A binder for this site on a bacterial nucleoside kinase has to deal with mixed chemistry. Aromatic and aliphatic side chains lie among charged groups and loops with exposed backbone, so the problem is to cover nonpolar surface without leaving buried polar atoms short of partners. The binder here is a nanobody (VHH). Nothing below is measured: the structures are predictions, and every binding outcome is inferred from them.

Target sequence: MGIKNYLIEGGSGTGKTSVATELERRGYHVVHGDRVLAYVGDPETGQALAGPPKGADRIVWGYAHWIWPVDKVRVIAADTTYPVTFFCGGSRNFHKFLDLFDKVFVLDTDVETLNRRLDGRPNEPGFEPAERALVLRYHDTREYLPAGINIDTAGTVQSVVDGILAQLT

Starting nanobody: QVQLVESGGGLVQPGGSLRLSCAASGFTVSEYIMIWVRQAPGKGPEWIARILAGGQTGRDDSTKGRFTISRDNAKNTLYLQMTSLKPEDTALYYCARGESLFSPADYRGPGTQVTVSS

A model of the two together, with the target as the first chain:
């Protein structure tokens, strides 16, 4: 028994928010990491940073410095109020707290679905062609993802969440 | 129902100041990434400033520090303080709600017009 903590990761466009929302609708305790935890900082020290140094590639630098506050993650994970907590989102410092999770789920979306979702974002501020290329590269290489249980997001959000919950038993 | 309504725009002389407001309903602004964006006629949208749930702010270098984002959580309202306004700042200004720094906004308001003219 005891407290269980689960991490749901995935690249941009893989449906993390939809999965998090459905879990929440079902009554689970969900921490929306990208919205409520993440900040721009040094992955090694946790120091908040104002932005990239002069001359840095802003997009590459930004992806490398999207982190979670380690102490806050530990406090939430230790909260006995919630027998189960899902942390949903991504961080570049996950190695600092990955040991808190009983299982890690990695959402995966086929490249055609990912492109369709990205095509629906024309004229979005800060979403330049170089950022689209980087999202597609990271999807292909998976270089910023933790090891975990791969979850195919091809079905409905309900079926994806059902599959995740089946892994907990 | 998520709704964002901007106000505070208008006609202002070069060098002047304005404070834009974005009243939010249907969600709590401190639980999301909030963004100010502007769009001049014939131009694409240009993000100006953002504030993360934890309060960390960022701004686009093009404004040279003249614009400051803030929020009042008790009023569920986002602000953009603009100073030293220039004719090139003339645009429709709107607020938007974000899921992540690297994802597009999911909701935006209709915007408020700022016109800087002598």
């Amino acid at each position: 028994m005891g407290i269980k903590n689960y991490l749901i990761e995935g690249g941009s466009g893989t449906g993390k928010t939809s999965v998090a929302t459905e879990l929440e609708r079902r009554g689970y305790h969900v921490v929306h990491g990208d919205r409520v935890l993440a900040y721009v900082g040094d992955p090694e020290t946790g120091q908040a940073l104002a932005g990239p140094p002069k001359g840095a590639d802003r997009i590459v630098w930004g992806y490398a410095h999207w982190i979670w506050p380690v102490d806050k993650v530990r406090v939430i994970a230790a909260d006995t109020t919630y027998p189960v907590t899902f942390f949903c989102g991504g961080s570049r410092n996950f190695h600092k707290f990955l040991d808190l999770f009983d299982k890690v789920f990695v959402l995966d979306t086929d490249v055609e679905t990912l492109n369709r979702r990205l095509d629906g974002r024309p004229n979005e501020p800060g979403f330049e062609p170089a950022e689209r290329a980087l999202v597609l590269r990271y999807h292909d290489t998976r270089e910023y993802l933790p090891a975990g249980i791969n979850i195919d997001t091809a079905g409905t959000v309900q079926s994806v969440v059902d599959g995740i919950l089946a892994q907990l038993t | 129902q998520v709704q964002l309504v901007e106000s505070g725009g208008g006609l202002v002389q070069p060098g002047g100041s304005l404070r834009l407001s974005c009243a939010a309903s249907g969600f709590t602004v401190s639980e999301y990434i909030m963004i100010w964006v502007r769009q001049a006629p014939g131009k694409g949208p240009e993000w100006i400033a953002r504030i993360l749930a934890g309060g960390q702010t960022g701004r686009d270098d093009s404004t040279k520090g003249r614009f400051t984002i803030s929020r009042d959580n008790a009023k569920n309202t986002l602000y953009l303080q603009m100073t030293s306004l220039k004719p090139e700042d003339t645009a429709l200004y709107y607020c938007a709600r974000g899921e992540s720094l690297f994802s597009p906004a999911d909701y935006r308001g209709p915007g408020t017009q700022v016109t800087v003219s002598s």

Numbering runs sequentially along each chain and follows no antibody scheme. Every mutation is in the nanobody, and each variant is compared with the baseline, meaning the best design up to that point.

## Variant 1: Gln56Trp

Gln56Trp, in CDR2, is predicted to bind far worse than the starting design. The glutamine rests against target Val40 and hydrogen bonds to the backbone of target Val40 and Leu49. With tryptophan, the complex cannot be modelled with confidence, so there are no new contacts to read. A plausible explanation is that a bulky indole cannot replace a slim amide that both donates and accepts hydrogen bonds. Gln56 stays.

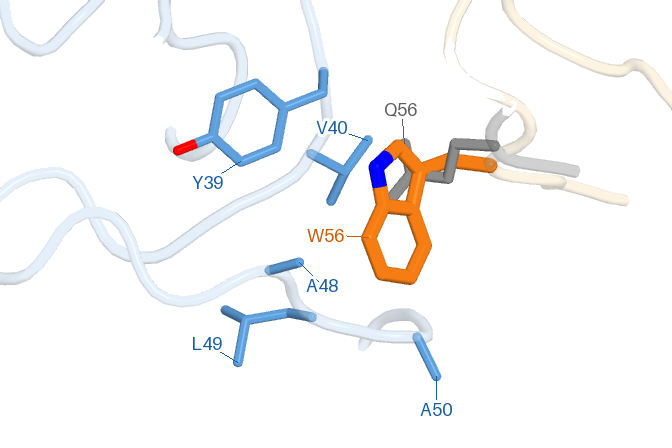
Gln56Trp near target Val40 and Leu49, with the old side chain in gray, the new one in orange and target residues in blue. In every panel, a dashed line is a polar contact in that particular model; the description keeps to bonds found in a majority of the models.

## Variant 2: Pro104Trp

In CDR3, Pro104Trp leaves predicted binding about the same. Proline lies against target Arg121 and Glu124, whereas tryptophan covers target Pro125 and Gly126 and hydrogen bonds to the Pro125 backbone. Among other adjustments, binder Phe102 trades target Trp66 for Ile59. The gains and losses appear to cancel, and the baseline is unchanged.

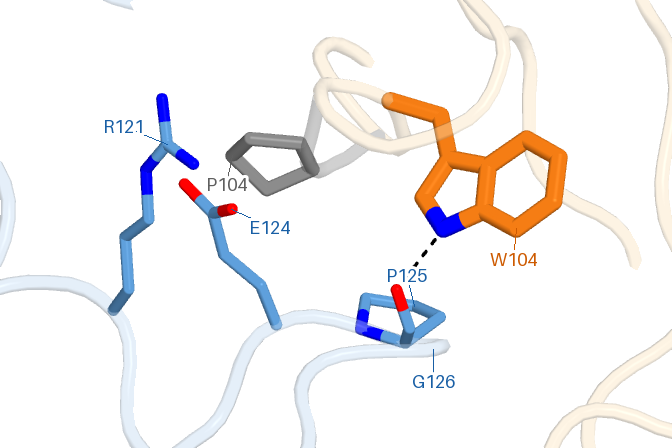
Pro104Trp beside target Arg121, Glu124, Pro125 and Gly126.

## Variant 3: Ala105Arg

Ala105Arg, one position along CDR3, is predicted to bind about as well as the baseline. Alanine only grazes target Glu124, while arginine leans on target Pro125. Binder Pro104 exchanges target Glu124 for Phe127, and binder Pro45 loses target Asn123. The added charge finds no salt bridge, which may be why it brings no benefit. The mutation is not kept.

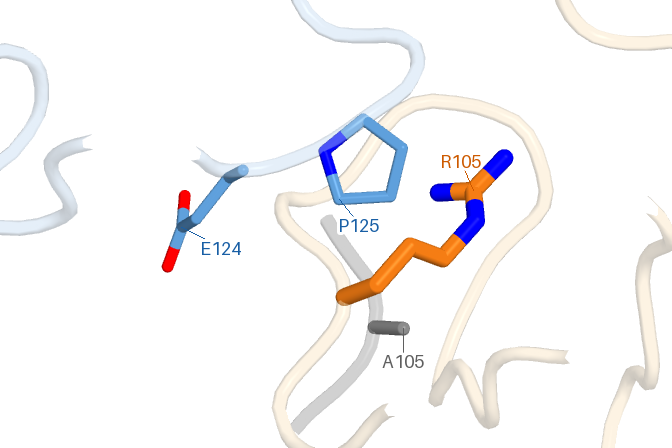
Ala105Arg with target Glu124 and Pro125.

## Variant 4: Pro104His

With Pro104His, the nanobody is predicted to bind better. Proline's packing against target Arg121 and Glu124 gives way to a hydrogen bond from histidine to Glu124. Binder Leu101 also reaches target Gly62, and binder Phe102 gains target Ile59 and Glu131 while leaving Trp66. Binder Glu99 loses target Thr17.

Proline has no hydrogen bond donor, so an imidazole is a plausible upgrade beside acidic residues. Tryptophan produces some of the same neighboring contacts without a gain, which hints that histidine's own size and polarity matter. Pro104His joins the baseline.

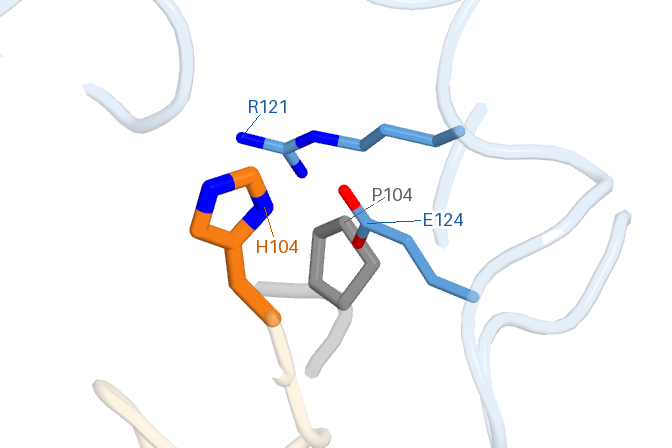
Pro104His next to target Arg121 and Glu124.

## Variant 5: Gly54Leu

Better binding is predicted for Gly54Leu in CDR2. Glycine has no consistent contact with the target, but leucine reaches target Leu37, Pro69 and Lys72. Lysine is charged only at its tip, so its hydrocarbon stem can form a nonpolar patch with leucine and proline. Covering that patch, at no cost to other contacts, probably explains the gain. The baseline now carries Leu54 and His104.

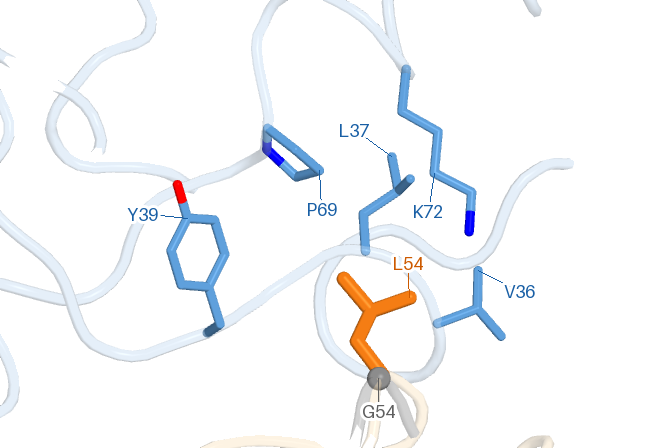
Gly54Leu among target Leu37, Pro69 and Lys72.

## Variant 6: Gln56Ile

Gln56Ile is predicted to bind much worse and is dropped. No reliable binding arrangement emerges for this variant. Isoleucine is close to glutamine in size, but its side chain cannot hydrogen bond to the backbone of target Val40 or Leu49, so the missing amide is the likely problem.

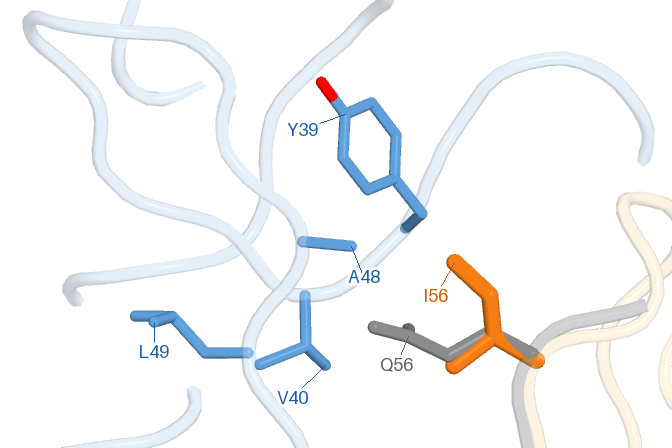
Gln56Ile with target Tyr39, Val40, Ala48 and Leu49.

## Variant 7: Leu52Ile

The CDR2 mutation Leu52Ile makes predicted binding worse. Leucine spans the aromatic residues Tyr39 and Trp66 of the target, while isoleucine touches only Tyr39. These isomers are similarly hydrophobic, so the cost presumably comes from shape and the lost reach to Trp66. The baseline keeps leucine.

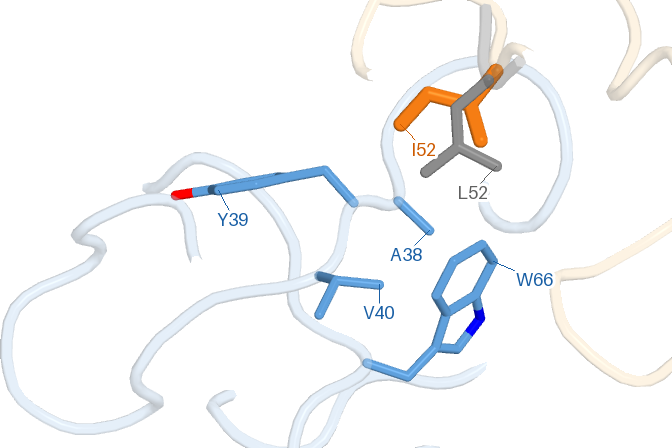
Leu52Ile near target Tyr39 and Trp66.

## Variant 8: Tyr32Leu

For Tyr32Leu, in CDR1, the prediction is far worse binding. Tyrosine both lies against target Arg35 and hydrogen bonds to it. Leucine keeps only the packing, and the backbone of neighboring binder Glu31 loses its own hydrogen bond to Arg35. That arginine seems to need polar partners as well as cover, and Tyr32 is retained.

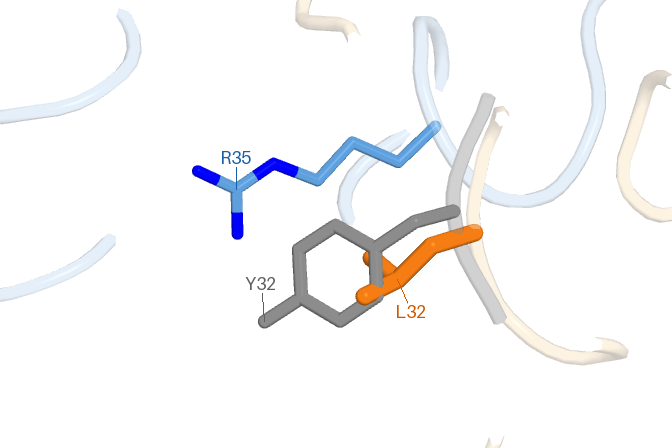
Tyr32Leu beside target Arg35.

## Variant 9: Arg50Tyr

Arg50Tyr, in CDR2, makes no appreciable difference to predicted binding. Either side chain merely brushes target Val40. The nanobody does settle differently: its Ile33 and Ile35 meet target Phe127 and its Phe102 regains target Trp66, while its Val37 leaves target Pro125. These new contacts bring no net advantage, so Arg50 remains.

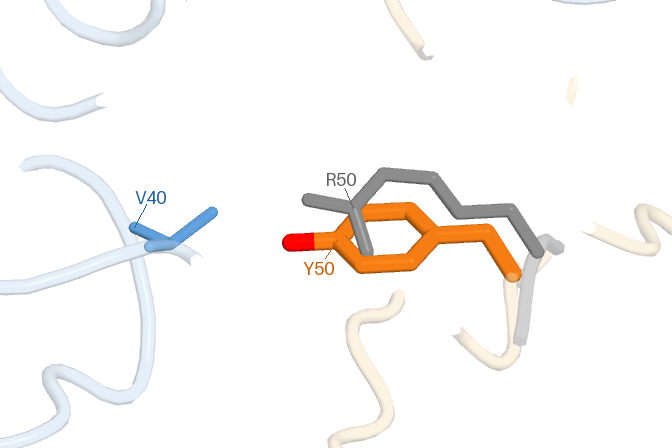
Arg50Tyr with target Val40.

## Variant 10: Leu52Val

Leu52Val is predicted to bind on a par with the baseline. Valine holds on to target Trp66 and gives up target Tyr39, which binder Gln56 now contacts. Isoleucine does the reverse, keeping Tyr39 and losing Trp66. Since both residues branch at the beta carbon, branching alone cannot explain the difference, and Trp66 looks like the more valuable partner. Valine is not adopted.

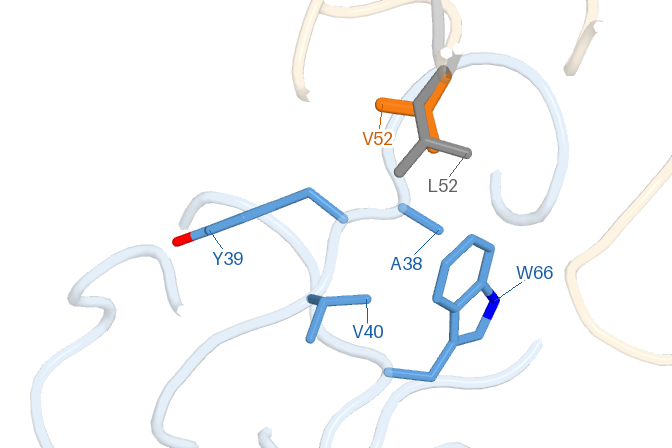
Leu52Val with target Ala38, Tyr39, Val40 and Trp66.

## Variant 11: Leu52Ala

Predicted binding is far worse with Leu52Ala. Alanine touches target Tyr39 but not Trp66. The effect also spreads to binder Gln56, which loses its packing on target Val40 and its hydrogen bonds to the Val40 and Leu49 backbone. New contacts, including a backbone hydrogen bond between binder Arg59 and target Ala50, do not compensate. Leu52 may therefore help position the rest of CDR2, and it stays.

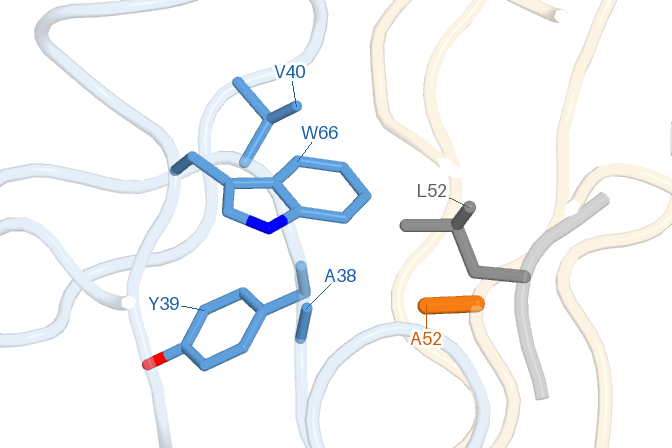
Leu52Ala near target Tyr39, Val40 and Trp66.

## Variant 12: Leu54Asp

Leu54Asp is expected to bind far worse. Where leucine covers target Leu37, Pro69 and Lys72, aspartate yields no trustworthy model of the complex. A carboxylate might seem a natural partner for the lysine, but it is costly to strip of water and probably suits the mostly nonpolar patch poorly. Leu54 is kept.

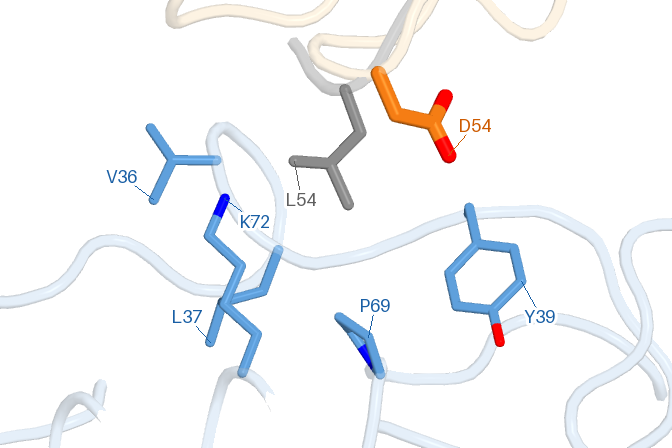
Leu54Asp beside target Leu37, Pro69 and Lys72.

## Variant 13: Gln56Ser

A large loss in predicted binding follows Gln56Ser. Serine still hydrogen bonds to the backbone of target Val40 and touches target Tyr39, but the bond to Leu49 and the packing on Val40 are gone. Binder His104 also loses contact with target Arg121. Polarity alone appears insufficient without glutamine's length to bridge Val40 and Leu49, and the baseline stands.

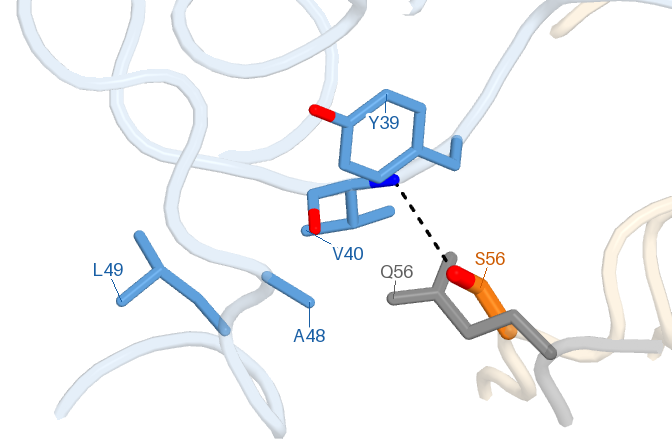
Gln56Ser with target Tyr39, Val40 and Leu49.

## Variant 14: Gln56Val

Gln56Val is predicted to bind much worse and is set aside. As with tryptophan and isoleucine, the nanobody cannot be placed confidently. Valine has neither the reach nor the polar groups that glutamine offers the backbone of target Val40 and Leu49, which fits the other results here.

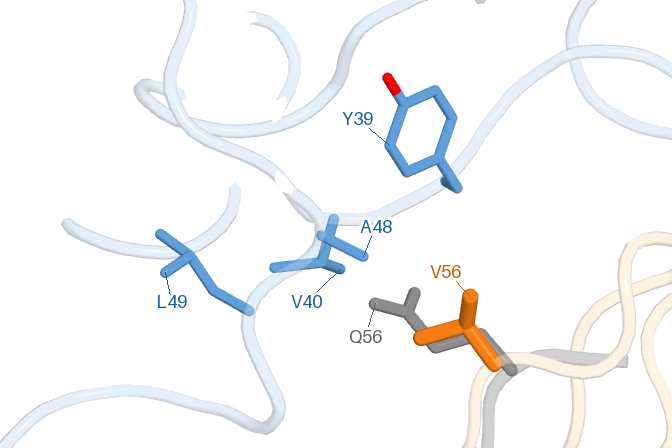
Gln56Val near target Val40, Ala48 and Leu49.

## Variant 15: Glu31Thr

Predicted binding is essentially unchanged by Glu31Thr in CDR1. Both residues hydrogen bond to target Arg35 through their own backbone, an interaction that need not depend on the side chain. That probably explains why removing a negative charge near an arginine costs so little. The baseline retains Glu31.

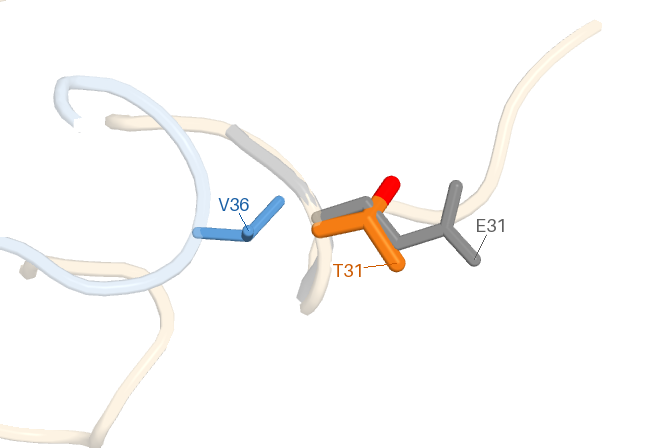
Glu31Thr with target Val36.

## Variant 16: Leu101Phe

Leu101Phe, in CDR3, is predicted to bind far better. Leucine contacts target Gly62 and Trp66, and phenylalanine extends that coverage to Ile59 and Tyr63. A glycine in a helix leaves a shallow hollow among larger neighbors, and a flat ring plausibly fills this one more completely.

Binder Phe102 also gains target Ser12 and Tyr138, binder His104 moves from target Arg121 to Gly126, and binder Glu31 loses its backbone bond to target Arg35. Some of the benefit may thus come from CDR3 seating differently. Phe101 enters the baseline.

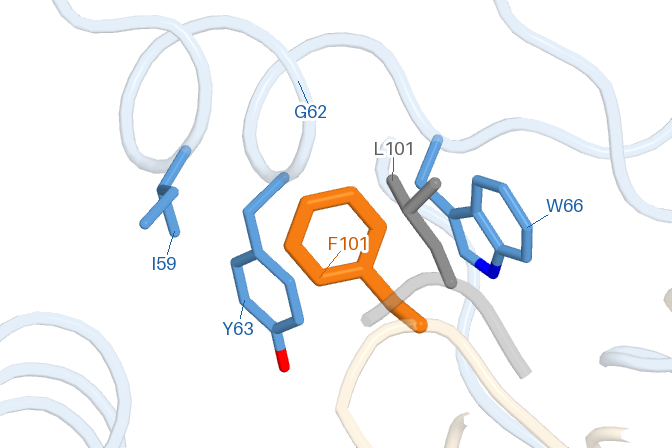
Leu101Phe among target Ile59, Gly62, Tyr63 and Trp66.

## Variant 17: Leu52Tyr

Leu52Tyr gives far worse predicted binding. Tyrosine keeps leucine's contacts with target Tyr39 and Trp66 and adds Val40, but the nanobody shifts. Despite some gains elsewhere, binder Tyr32 loses its hydrogen bond to target Arg35, binder Ile33 leaves target Trp66, and binder Val37 leaves target Pro125. The larger ring seems to fit only at the expense of the wider interface, so leucine stays.

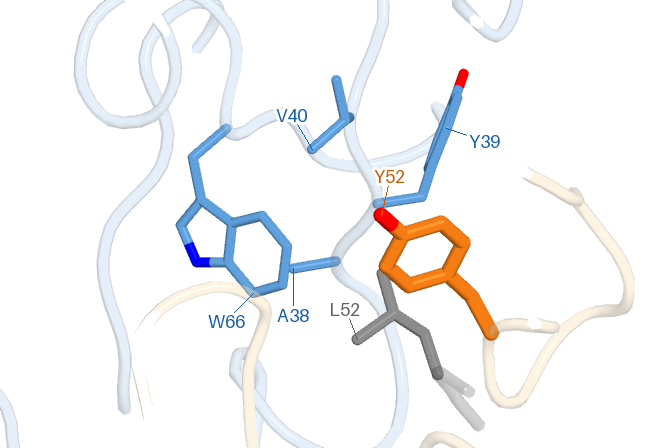
Leu52Tyr beside target Tyr39, Val40 and Trp66.

## Variant 18: Phe102Tyr

With Phe102Tyr in CDR3, the nanobody is predicted to bind worse. Tyrosine keeps target Ser12, Tyr63, Glu131 and Val135, but loses Ile59, Tyr138 and the hydrogen bond from its own backbone to Arg121. Binder His104 switches its hydrogen bond from target Glu131 to Arg121 and leaves Gly126. The extra hydroxyl may push the ring out of a snug position, and the mutation is not kept.

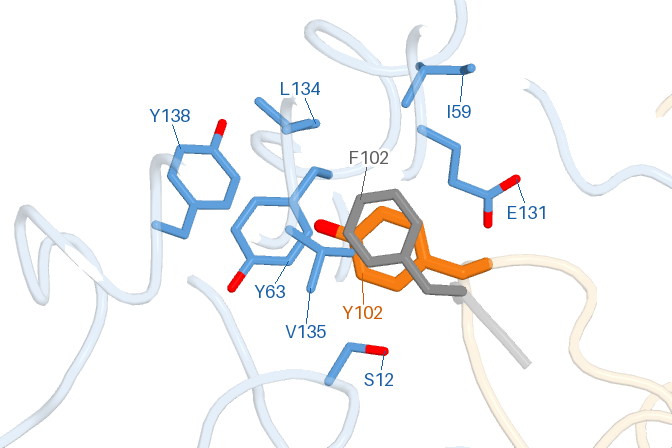
Phe102Tyr with target Ser12, Ile59, Tyr63, Glu131, Val135 and Tyr138.

## The resulting design

The best design overall carries Gly54Leu, Leu101Phe and Pro104His, and it is predicted to bind far better than the start, with a confidently modelled interface.

Final nanobody: QVQLVESGGGLVQPGGSLRLSCAASGFTVSEYIMIWVRQAPGKGPEWIARILALGQTGRDDSTKGRFTISRDNAKNTLYLQMTSLKPEDTALYYCARGESFFSHADYRGPGTQVTVSS

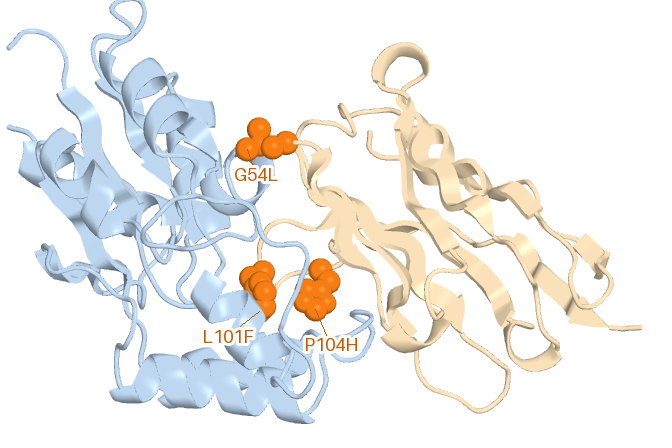
The whole final complex, with the target in pale blue, the nanobody in pale orange and the side chains from Gly54Leu, Leu101Phe and Pro104His as orange spheres.

In CDR3, the predictions favor phenylalanine at binder position 101, over target Gly62 and its large neighbors, and phenylalanine over tyrosine at 102. Histidine is preferred at 104, where its hydrogen bond partner in the final model is target Glu131. In CDR2, they favor leucine at 54 for the patch around target Leu37 and Pro69, and a medium aliphatic residue at 52 that reaches target Trp66 without displacing the nanobody, as leucine and valine do.

The favored polar anchors are binder Gln56, bridging the backbone of target Val40 and Leu49, and binder Tyr32, bonded to target Arg35. Binder Glu99 forms a salt bridge with that same arginine, though no variant tests its value. The mutations tried at binder positions 31, 50 and 105 make little difference. The predictions argue against shortening Gln56 or making it hydrophobic, removing the hydrogen bond at 32, putting a negative charge at 54, and using alanine, isoleucine or tyrosine at 52.